The target is a death-on-curing family protein from the Terrabacteria group, possibly a single domain of it.

Target sequence: MEFPTLSDVLSIHRLIVAETGGQSGLRDQGLLESALKAAENRHYYEEADVIACAATYAYHLCMAHAFIDGNKRVAAAVSETFLLINGWQLRMENVALVDMFLKIADGALLRDAIEEAFRHHAVAIGG

Starting nanobody binder (both chains are numbered sequentially): QVQLQESGGGLVQAGGSLRLSCAASGSISSLALIDWDRQAPGKQRELVATIYRNGDIDYADSVKGRFTISRDNAKNTVYLQMNSLKPEDTAVYYCNAIERLRIFRFLLYWGQGTQVTVSS

Predicted starting complex, target first:
């Protein structure tokens, strides 16, 4: 299972804010590191699969508020990128994905529900 | 699918120079960025230099003025020229790339790493 590095996530954030606008900058690197470790630790200690780790990224990156702007967008991008590099394509319309991350940020969608949604929409690549 | 292979690492005395190469198996002109990061023993991986598709370049503060990233799109190769090397530059250096498929959808490519050792 391949995990994005801190540098990869920082680079993804810079690419997103350059494209969509917003203030660049990292508010708290420790919060970002903790969010990334949450997914890795679930794999190593709980034997979480790719889908469960992707949901863990989505929840923790969205809720960490580690960046000045673009926290929801980075959470969506990193979770989908993680699925892709580990052989899964997330088949969700962009509107549905945006709506899901708004609910995560509002506290209306928790990690188990995110995981269920990803299991429903993820398709193995080259299966 | 892009494969990345680093070369040019080795042993060098402090104050010396080294040039790392990152050869890609496919076109690099469409990649959103290519970067070098490094990992010293017992330390976290840190970003060293980034070159973006539009030619913009960023450096870590610790290497500014000493390191230069460049690319040759015709050869599908990115270079890291390292001058005025210090023992604290000792690390495994990795070449990485990000491909943008959509605004929020990316692919990541990682090299295998090349060792750089700077003796005092």
């Amino acid at each position: 299972m391949e995990f994005p590095t801190l540098s990869d996530v920082l680079s993804i954030h810079r690419l997103i804010v350059a494209e969509t606008g917003g203030q660049s900058g990292l508010r708290d690197q420790g919060l970002l590191e903790s969010a990334l470790k949450a997914a890795e630790n679930r794999h190593y200690y709980e034997e979480a699969d790719v889908i469960a780790c992707a949901a863990t990224y989505a929840y923790h990156l969205c809720m960490a508020h580690a960046f000045i702007d673009g926290n929801k967008r980075v959470a969506a991008a990193v979770s989908e990128t993680f699925l892709l590099i580990n052989g899964w394509q997330l088949r969700m319309e962009n509107v549905a994905l945006v709506d899901m991350f708004l609910k995560i940020a509002d506290g209306a969608l928790l990690r188990d529900a995110i995981e269920e949604a990803f299991r429903h929409h993820a398709v193995a690549i080259g299966g | 699918q892009v494969q990345l292979q680093e070369s040019g690492g080795g042993l060098v005395q402090a104050g010396g120079s080294l040039r790392l190469s990152c050869a890609a198996s496919g076109s690099i002109s469409s990649l959103a960025l290519i970067d070098w990061d490094r990992q010293a023993p017992g330390k976290q991986r840190e970003l060293v230099a980034t070159i973006y598709r539009n030619g913009d370049i960023d450096y870590a503060d610790s290497v500014k003025g000493r390191f230069t990233i460049s690319r040759d799109n015709a050869k599908n190769t990115v270079y890291l020229q390292m001058n005025s090397l210090k023992p604290e530059d000792t690390a495994v250096y990795y070449c990485n790339a990000i491909e943008r498929l959509r605004i929020f959808r990316f692919l990541l490519y990682w090299g295998q790493g090349t060792q750089v050792t700077v003796s005092s």

All structures and binding effects here come from computation, and none is a measurement.

Trial 1 applies p.Asp35Asn + p.Asp58Tyr to the starting binder, which is the first reference. Asp35 in CDR1 only grazes target Ser11, while Asp58 in CDR2 forms a salt bridge with target Arg14. For binding to the target, the pair is predicted to be beneficial, and it enters the reference. Asn35 hydrogen-bonds to Ser11, and Tyr58 rests against Arg14. A neutral amide may suit the serine better, and an aromatic ring can lie along an arginine side chain, but neither mutation can be credited alone.

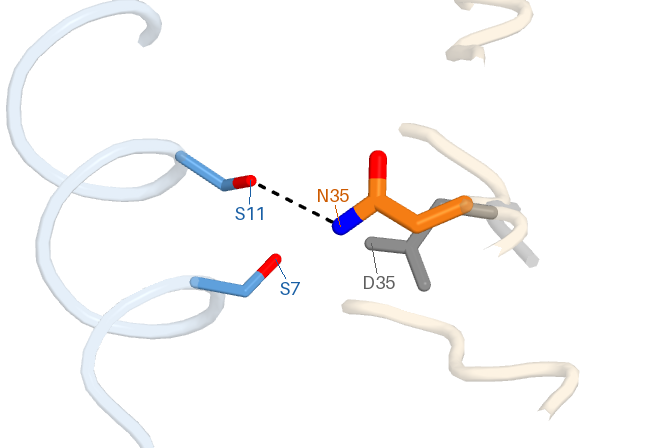
The p.Asp35Asn site, with the old side chain in gray, the new one in orange, and target Ser7 and Ser11 in blue. Throughout, dashed lines are the polar contacts of just the one model drawn; the text follows the consensus of the predictions, so the two can differ.

In trial 2, the binder is altered by p.Asn35Gln + p.Phe106Ser. Asn35 has the hydrogen bond to target Ser11. Phe106 in CDR3 sits among target Ile12, Leu15, Ile16 and Ala77, and its backbone bonds to target Thr81. The predicted grip is greatly loosened, and the pair is dropped. No reliable bound structure emerges. A small, polar serine would leave that hydrophobic patch unfilled, although the longer glutamine may also contribute.

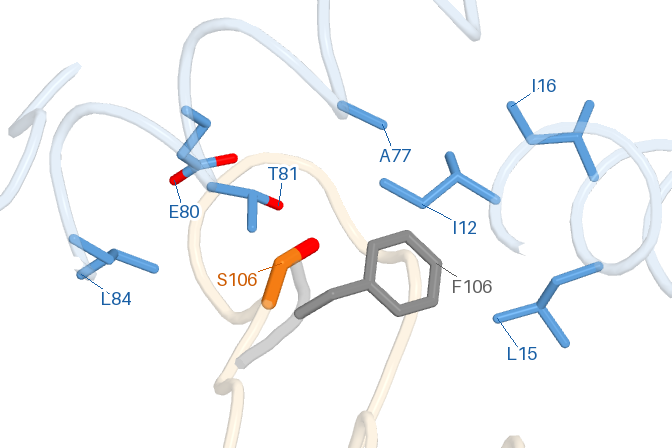
The p.Phe106Ser site with target Ile12, Leu15, Ile16, Ala77 and Thr81.

Trial 3 tests p.Leu33Tyr in CDR1, where the leucine lies against target Ser11 and Leu15. Relative to the reference, it is likely to be strongly detrimental to binding, so leucine stays. Tyr33 keeps Ser11 and hydrogen-bonds to target Asp8, but leaves Leu15. In CDR3, Arg100 loses target Leu15, Phe106 loses target Ile16, and Phe104 picks up target Leu97 and Val98. The larger ring seems to disturb the fit well beyond its own site.

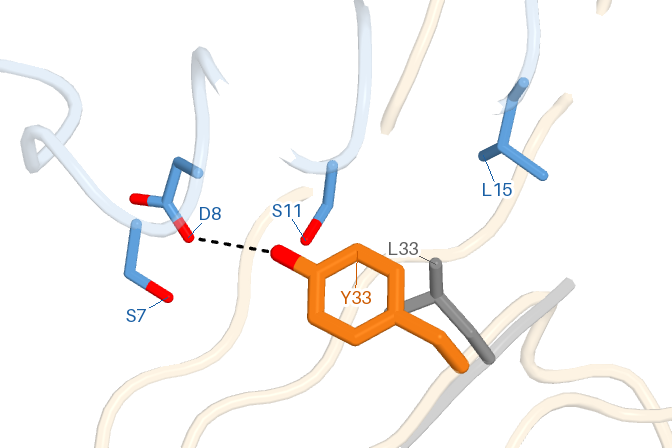
The p.Leu33Tyr site with target Ser7, Asp8, Ser11 and Leu15.

Trial 4 makes p.Tyr58Phe, removing the hydroxyl from the CDR2 ring that meets target Arg14. The mutation is computed to be inconsequential for binding, and the reference keeps tyrosine. Phe58 contacts Arg14 too, which suggests that the ring makes this interaction and the hydroxyl adds little.

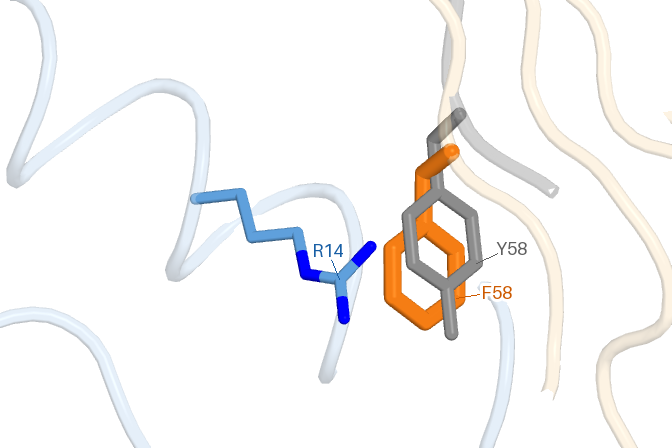
The p.Tyr58Phe site beside target Arg14.

Trial 5 alters CDR1 by p.Asn35Tyr, replacing the amide that bonds to target Ser11. The modelled grip tightens, and Tyr35 joins the reference. It lies against target Ser7 and Asp8 and forms hydrogen bonds with target Thr5 and Asp8, including the Asp8 backbone. Its extra reach probably lets it cover the start of the target's N-terminal helix while offering a hydroxyl to the polar groups there.

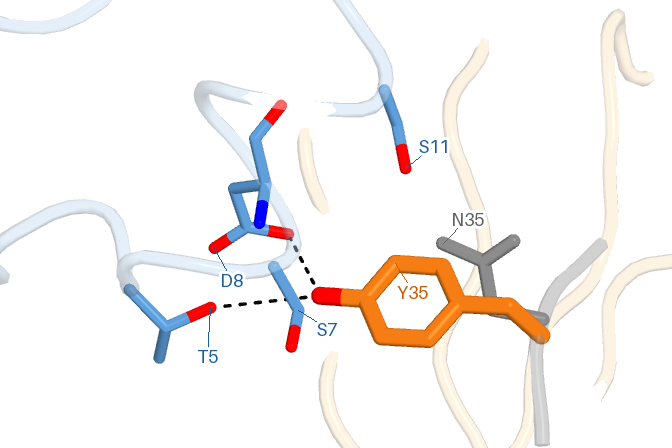
The p.Asn35Tyr site with target Thr5, Ser7, Asp8 and Ser11.

Trial 6 combines p.Arg100Gly + p.Phe104Leu in CDR3. Arg100 leans on target Leu15 and hydrogen-bonds to its backbone, while Phe104 touches target Ile16, Thr20 and Arg73. The pair is likely detrimental to binding and is not kept. Gly100 makes no lasting contact, Leu104 meets only target Ile16 and Ala77, and binder Ile103 loses target Glu19. Both side chains shrink, so either could account for the poorer coverage of the helix's far end.

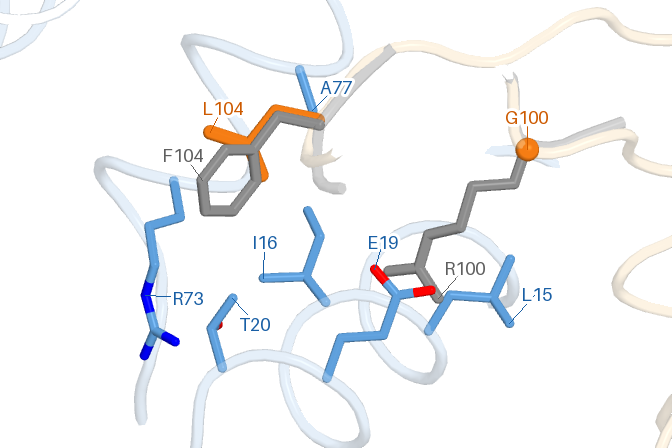
The p.Arg100Gly + p.Phe104Leu sites with target Leu15, Ile16, Glu19, Thr20, Arg73 and Ala77.

Trial 7 makes p.Arg100Pro alone, removing the same contacts with target Leu15. The predicted effect on binding is harmful, and arginine stays. Pro100 does not settle against the target, and binder Phe106 loses target Ile16. Proline has neither the reach nor the charge of arginine, and it may also constrain the loop unfavorably.

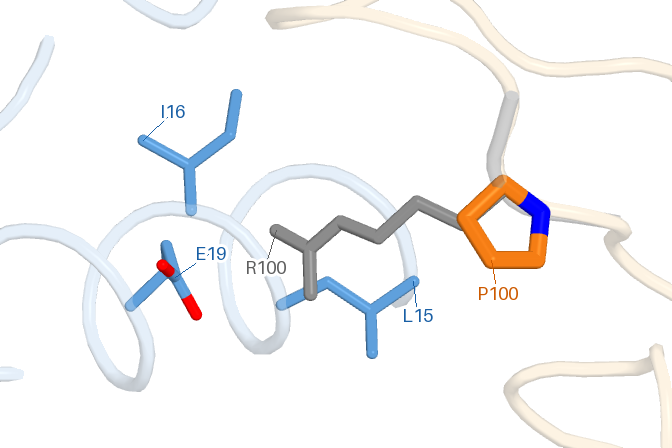
The p.Arg100Pro site with target Leu15, Ile16 and Glu19.

In trial 8, the binder is altered by p.Arg100Lys, again at the arginine that engages target Leu15. Its predicted grip is about as it was, and the reference is unchanged. Lys100 trades Leu15 for a salt bridge with target Glu19, while binder Ile103 loses Glu19 and binder Phe104 loses target Thr20. Together with the glycine and proline variants, this suggests that a long, positive side chain suits the position, whatever its exact contacts.

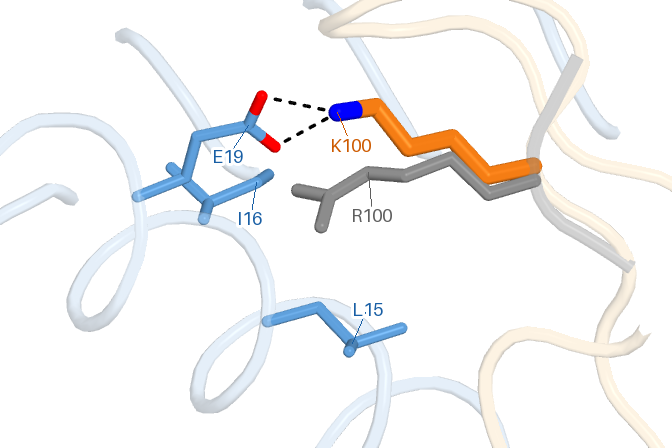
The p.Arg100Lys site with target Leu15, Ile16 and Glu19.

Trial 9 pairs p.Tyr52Ser + p.Ile98Asp. Tyr52 in CDR2 rests on target Leu15, and Ile98 in CDR3 lightly brushes target Asp8, Ser11, Ile12 and Leu15. The pair is likely to be severely detrimental to binding and is discarded. The complex cannot be modelled with confidence. Asp98 would put a negative charge next to Asp8 and a hydrophobic surface, a plausible cause that is not separated from the change at position 52.

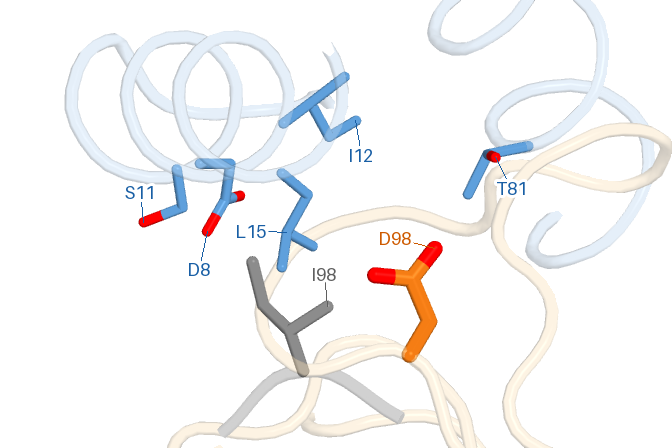
The p.Ile98Asp site with target Asp8, Ser11, Ile12, Leu15 and Thr81.

Trial 10 makes p.Phe106Leu at the CDR3 residue that sits among target Ile12, Leu15, Ile16 and Ala77. It is predicted to be inconsequential for binding, so phenylalanine remains. Leu106 touches Ile12, Leu15 and target Thr81 and keeps the backbone bond to Thr81, while other binder residues both gain and lose contacts. The patch appears to accept a sizeable hydrophobic side chain without requiring a ring.

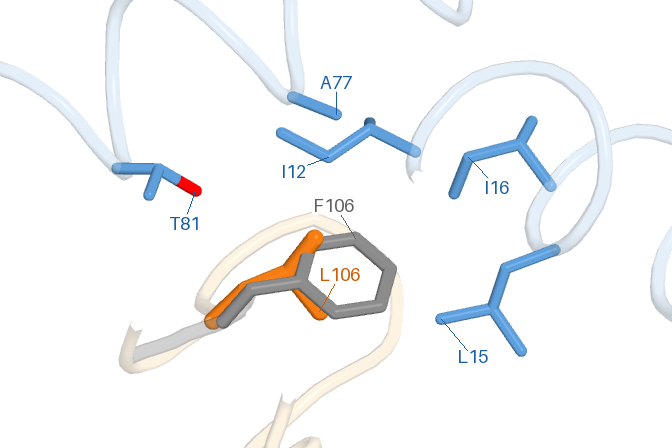
The p.Phe106Leu site with target Ile12, Leu15, Ile16, Ala77 and Thr81.

Trial 11 alters CDR2 by p.Tyr52Glu, replacing the ring that lies on target Leu15. The computed grip tightens, and Glu52 is carried into the reference. It makes only glancing contact with target Leu15 and Ala18. Elsewhere, binder Tyr35, Leu47 and Ile98 gain target Ser11, Leu10 and Leu15 respectively, while binder Arg100 loses Leu15 and binder Leu107 loses target Leu84. The binder may seat better, or the acid may benefit from nearby target Arg14, though no salt bridge appears. The contacts do not clearly explain the gain.

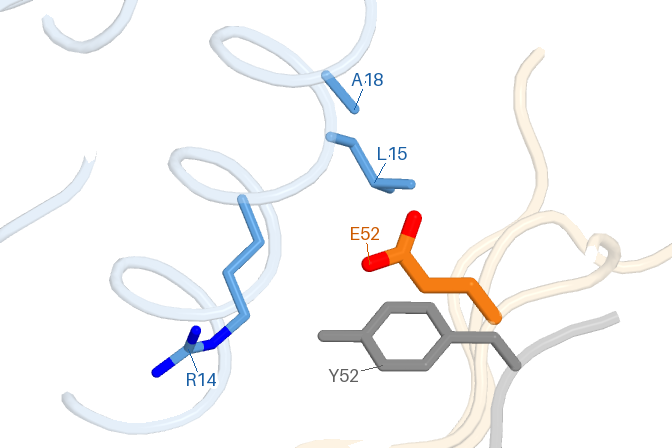
The p.Tyr52Glu site with target Arg14, Leu15 and Ala18.

Trial 12 combines p.Arg102Ile + p.Leu108Val in CDR3. Arg102 has no consistent partner on the target, whereas Leu108 nestles against target Pro4, Asp8 and Thr81. Relative to the reference, the pair is likely neutral for binding, and it is not adopted. Ile102 also stays clear of the target, and Val108 just reaches target Asp8, Ile12, Thr81 and Ile85. A smaller side chain seems tolerable at position 108 when it is still nonpolar.

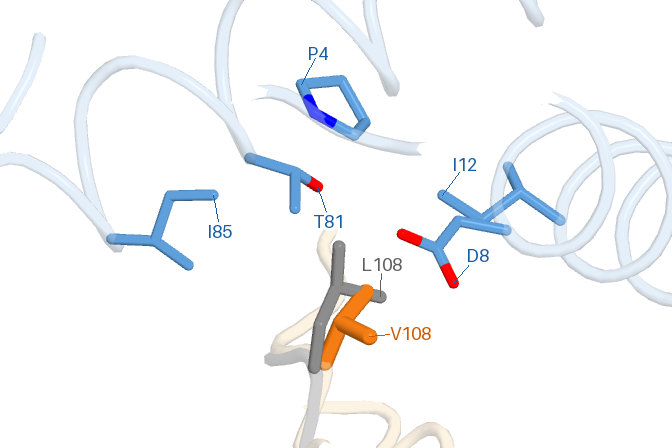
The p.Leu108Val site with target Pro4, Asp8, Ile12, Thr81 and Ile85.

Trial 13 makes p.Leu108Gln at the same leucine, between target Pro4, Asp8 and Thr81. The predicted effect on binding is very harmful, and leucine is retained. Gln108 keeps only Asp8. Since valine is tolerated with light contacts, polarity is the likelier problem: the amide enters a largely hydrophobic recess and finds no hydrogen bond to the target.

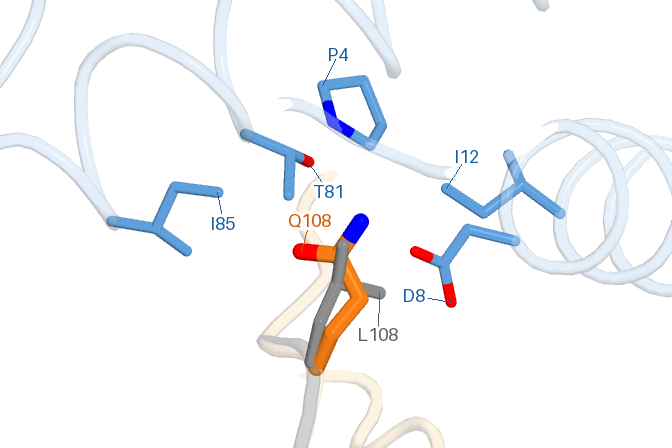
The p.Leu108Gln site with target Pro4, Asp8, Ile12, Thr81 and Ile85.

In trial 14, CDR3 is altered by p.Ile98Leu + p.Leu101Ile. Ile98 now lies against target Ser11 and Leu15, and Leu101 skims target Leu84. The modelled grip stays about the same, as does the reference. Leu98 adds target Ile12, and Ile101 remains marginal. Binder Leu107 regains Leu84, but binder Leu108 loses target Pro4, binder Tyr35 loses its bond to the target Asp8 backbone, and framework Asp37 comes close to the like-charged Asp8. Both swaps preserve size and hydrophobicity, and the small shifts probably cancel.

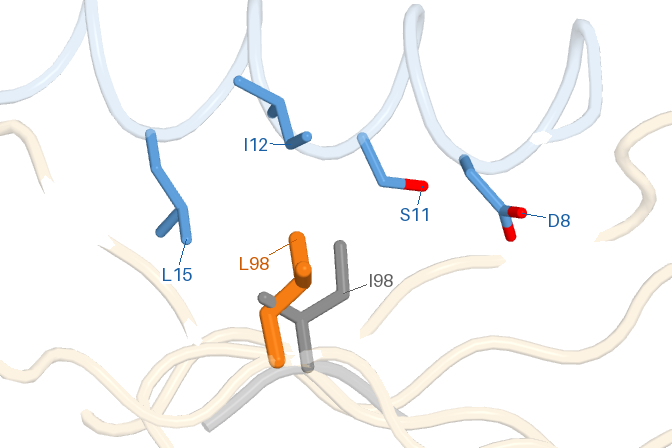
The p.Ile98Leu site with target Asp8, Ser11, Ile12 and Leu15.

Trial 15 retests p.Leu33Tyr, now alongside Tyr35 and Glu52, with the leucine still against target Ser11 and Leu15. It is again likely to be strongly detrimental to binding and is left out. Tyr33 keeps both contacts and adds a hydrogen bond to target Arg14, and binder Arg100 regains its bond to the Leu15 backbone. However, binder Tyr58 loses Arg14, and framework Leu47 loses target Ser7 and Leu10. In both backgrounds, the ring appears to gain a local bond at the expense of the wider fit.

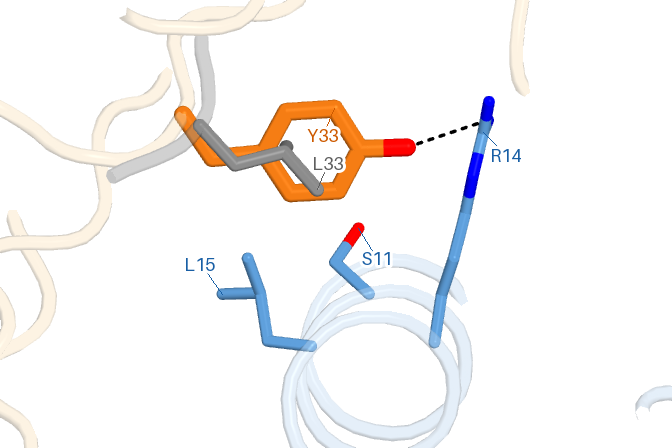
The p.Leu33Tyr site with target Ser11, Arg14 and Leu15.

Trial 16 applies p.Arg102Met + p.Phe106Met in CDR3. Arg102 has no regular target contact, while Phe106 touches target Ile12, Leu15 and Ala77 and bonds through its backbone to target Thr81. For binding, the pair is computed to be inconsequential, and it is not carried forward. Met102 only brushes target Asn94. Met106 lies against Ile12, Leu15, Thr81 and target Ile16, with the backbone bond intact. Like leucine, methionine seems to supply enough nonpolar bulk for this patch.

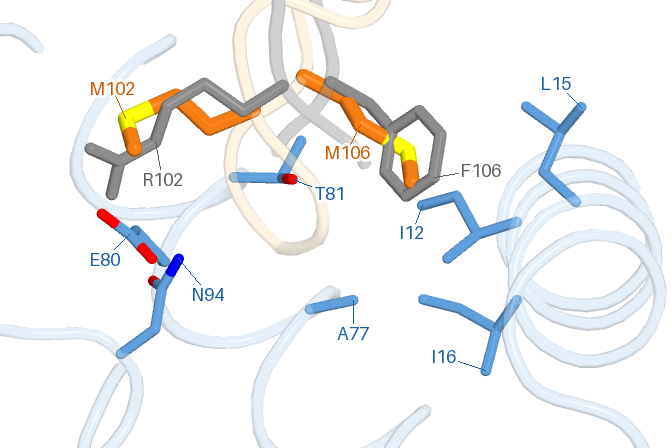
The p.Arg102Met + p.Phe106Met sites with target Ile12, Leu15, Ile16, Ala77, Thr81 and Asn94.

The best design overall is the reference set in trial 11, which differs from the start by p.Asp35Tyr + p.Tyr52Glu + p.Asp58Tyr. It is predicted to bind far better than the starting binder, and its interface is modelled with confidence.

Final sequence: QVQLQESGGGLVQAGGSLRLSCAASGSISSLALIYWDRQAPGKQRELVATIERNGDIYYADSVKGRFTISRDNAKNTVYLQMNSLKPEDTAVYYCNAIERLRIFRFLLYWGQGTQVTVSS

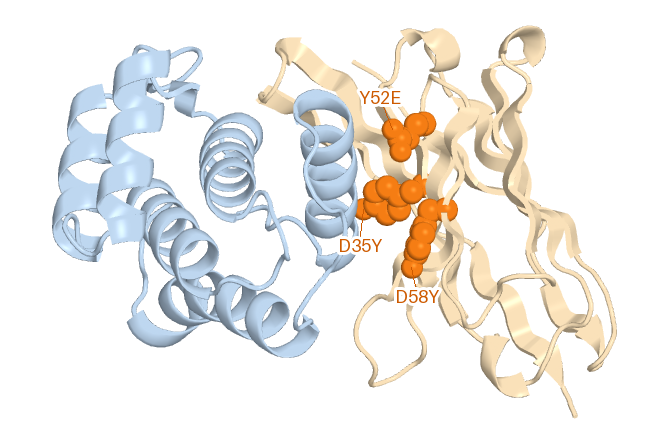
The whole final complex, with the target in pale blue, the binder in pale orange, and side chains that differ from the start as orange spheres.

The predictions favor a binder that covers the target's N-terminal helix and reaches across to the helix carrying Arg73 to Ile85. At the polar end, around target Thr5, Ser7 and Asp8, they favor tyrosine at binder position 35, which offers both surface and hydrogen bonds. Framework Asp37, Arg45, Leu47 and Trp110 also contact this region, though they are not varied. Target Arg14 accepts either tyrosine or phenylalanine at binder position 58, and glutamate outperforms tyrosine at position 52 for reasons that remain uncertain.

Over the more hydrophobic surface of target Pro4, Ile12, Leu15, Ile16 and Thr81, the predictions favor nonpolar binder side chains: leucine at 33, isoleucine or leucine at 98, phenylalanine, leucine or methionine at 106, and leucine or valine at 108. Arginine or lysine suits position 100, near target Glu19, and position 102 appears permissive. The best design also retains Phe104 against target Ile16, Glu19, Thr20 and Arg73, and the salt bridge from binder Arg105 to target Glu80.

The clearest things to avoid in the binder are tyrosine at 33, glutamine at 108 and proline at 100. Aspartate at 98, serine at 106, glycine at 100 and leucine at 104 are also suspect, though each is seen only in a pair of mutations predicted to weaken binding.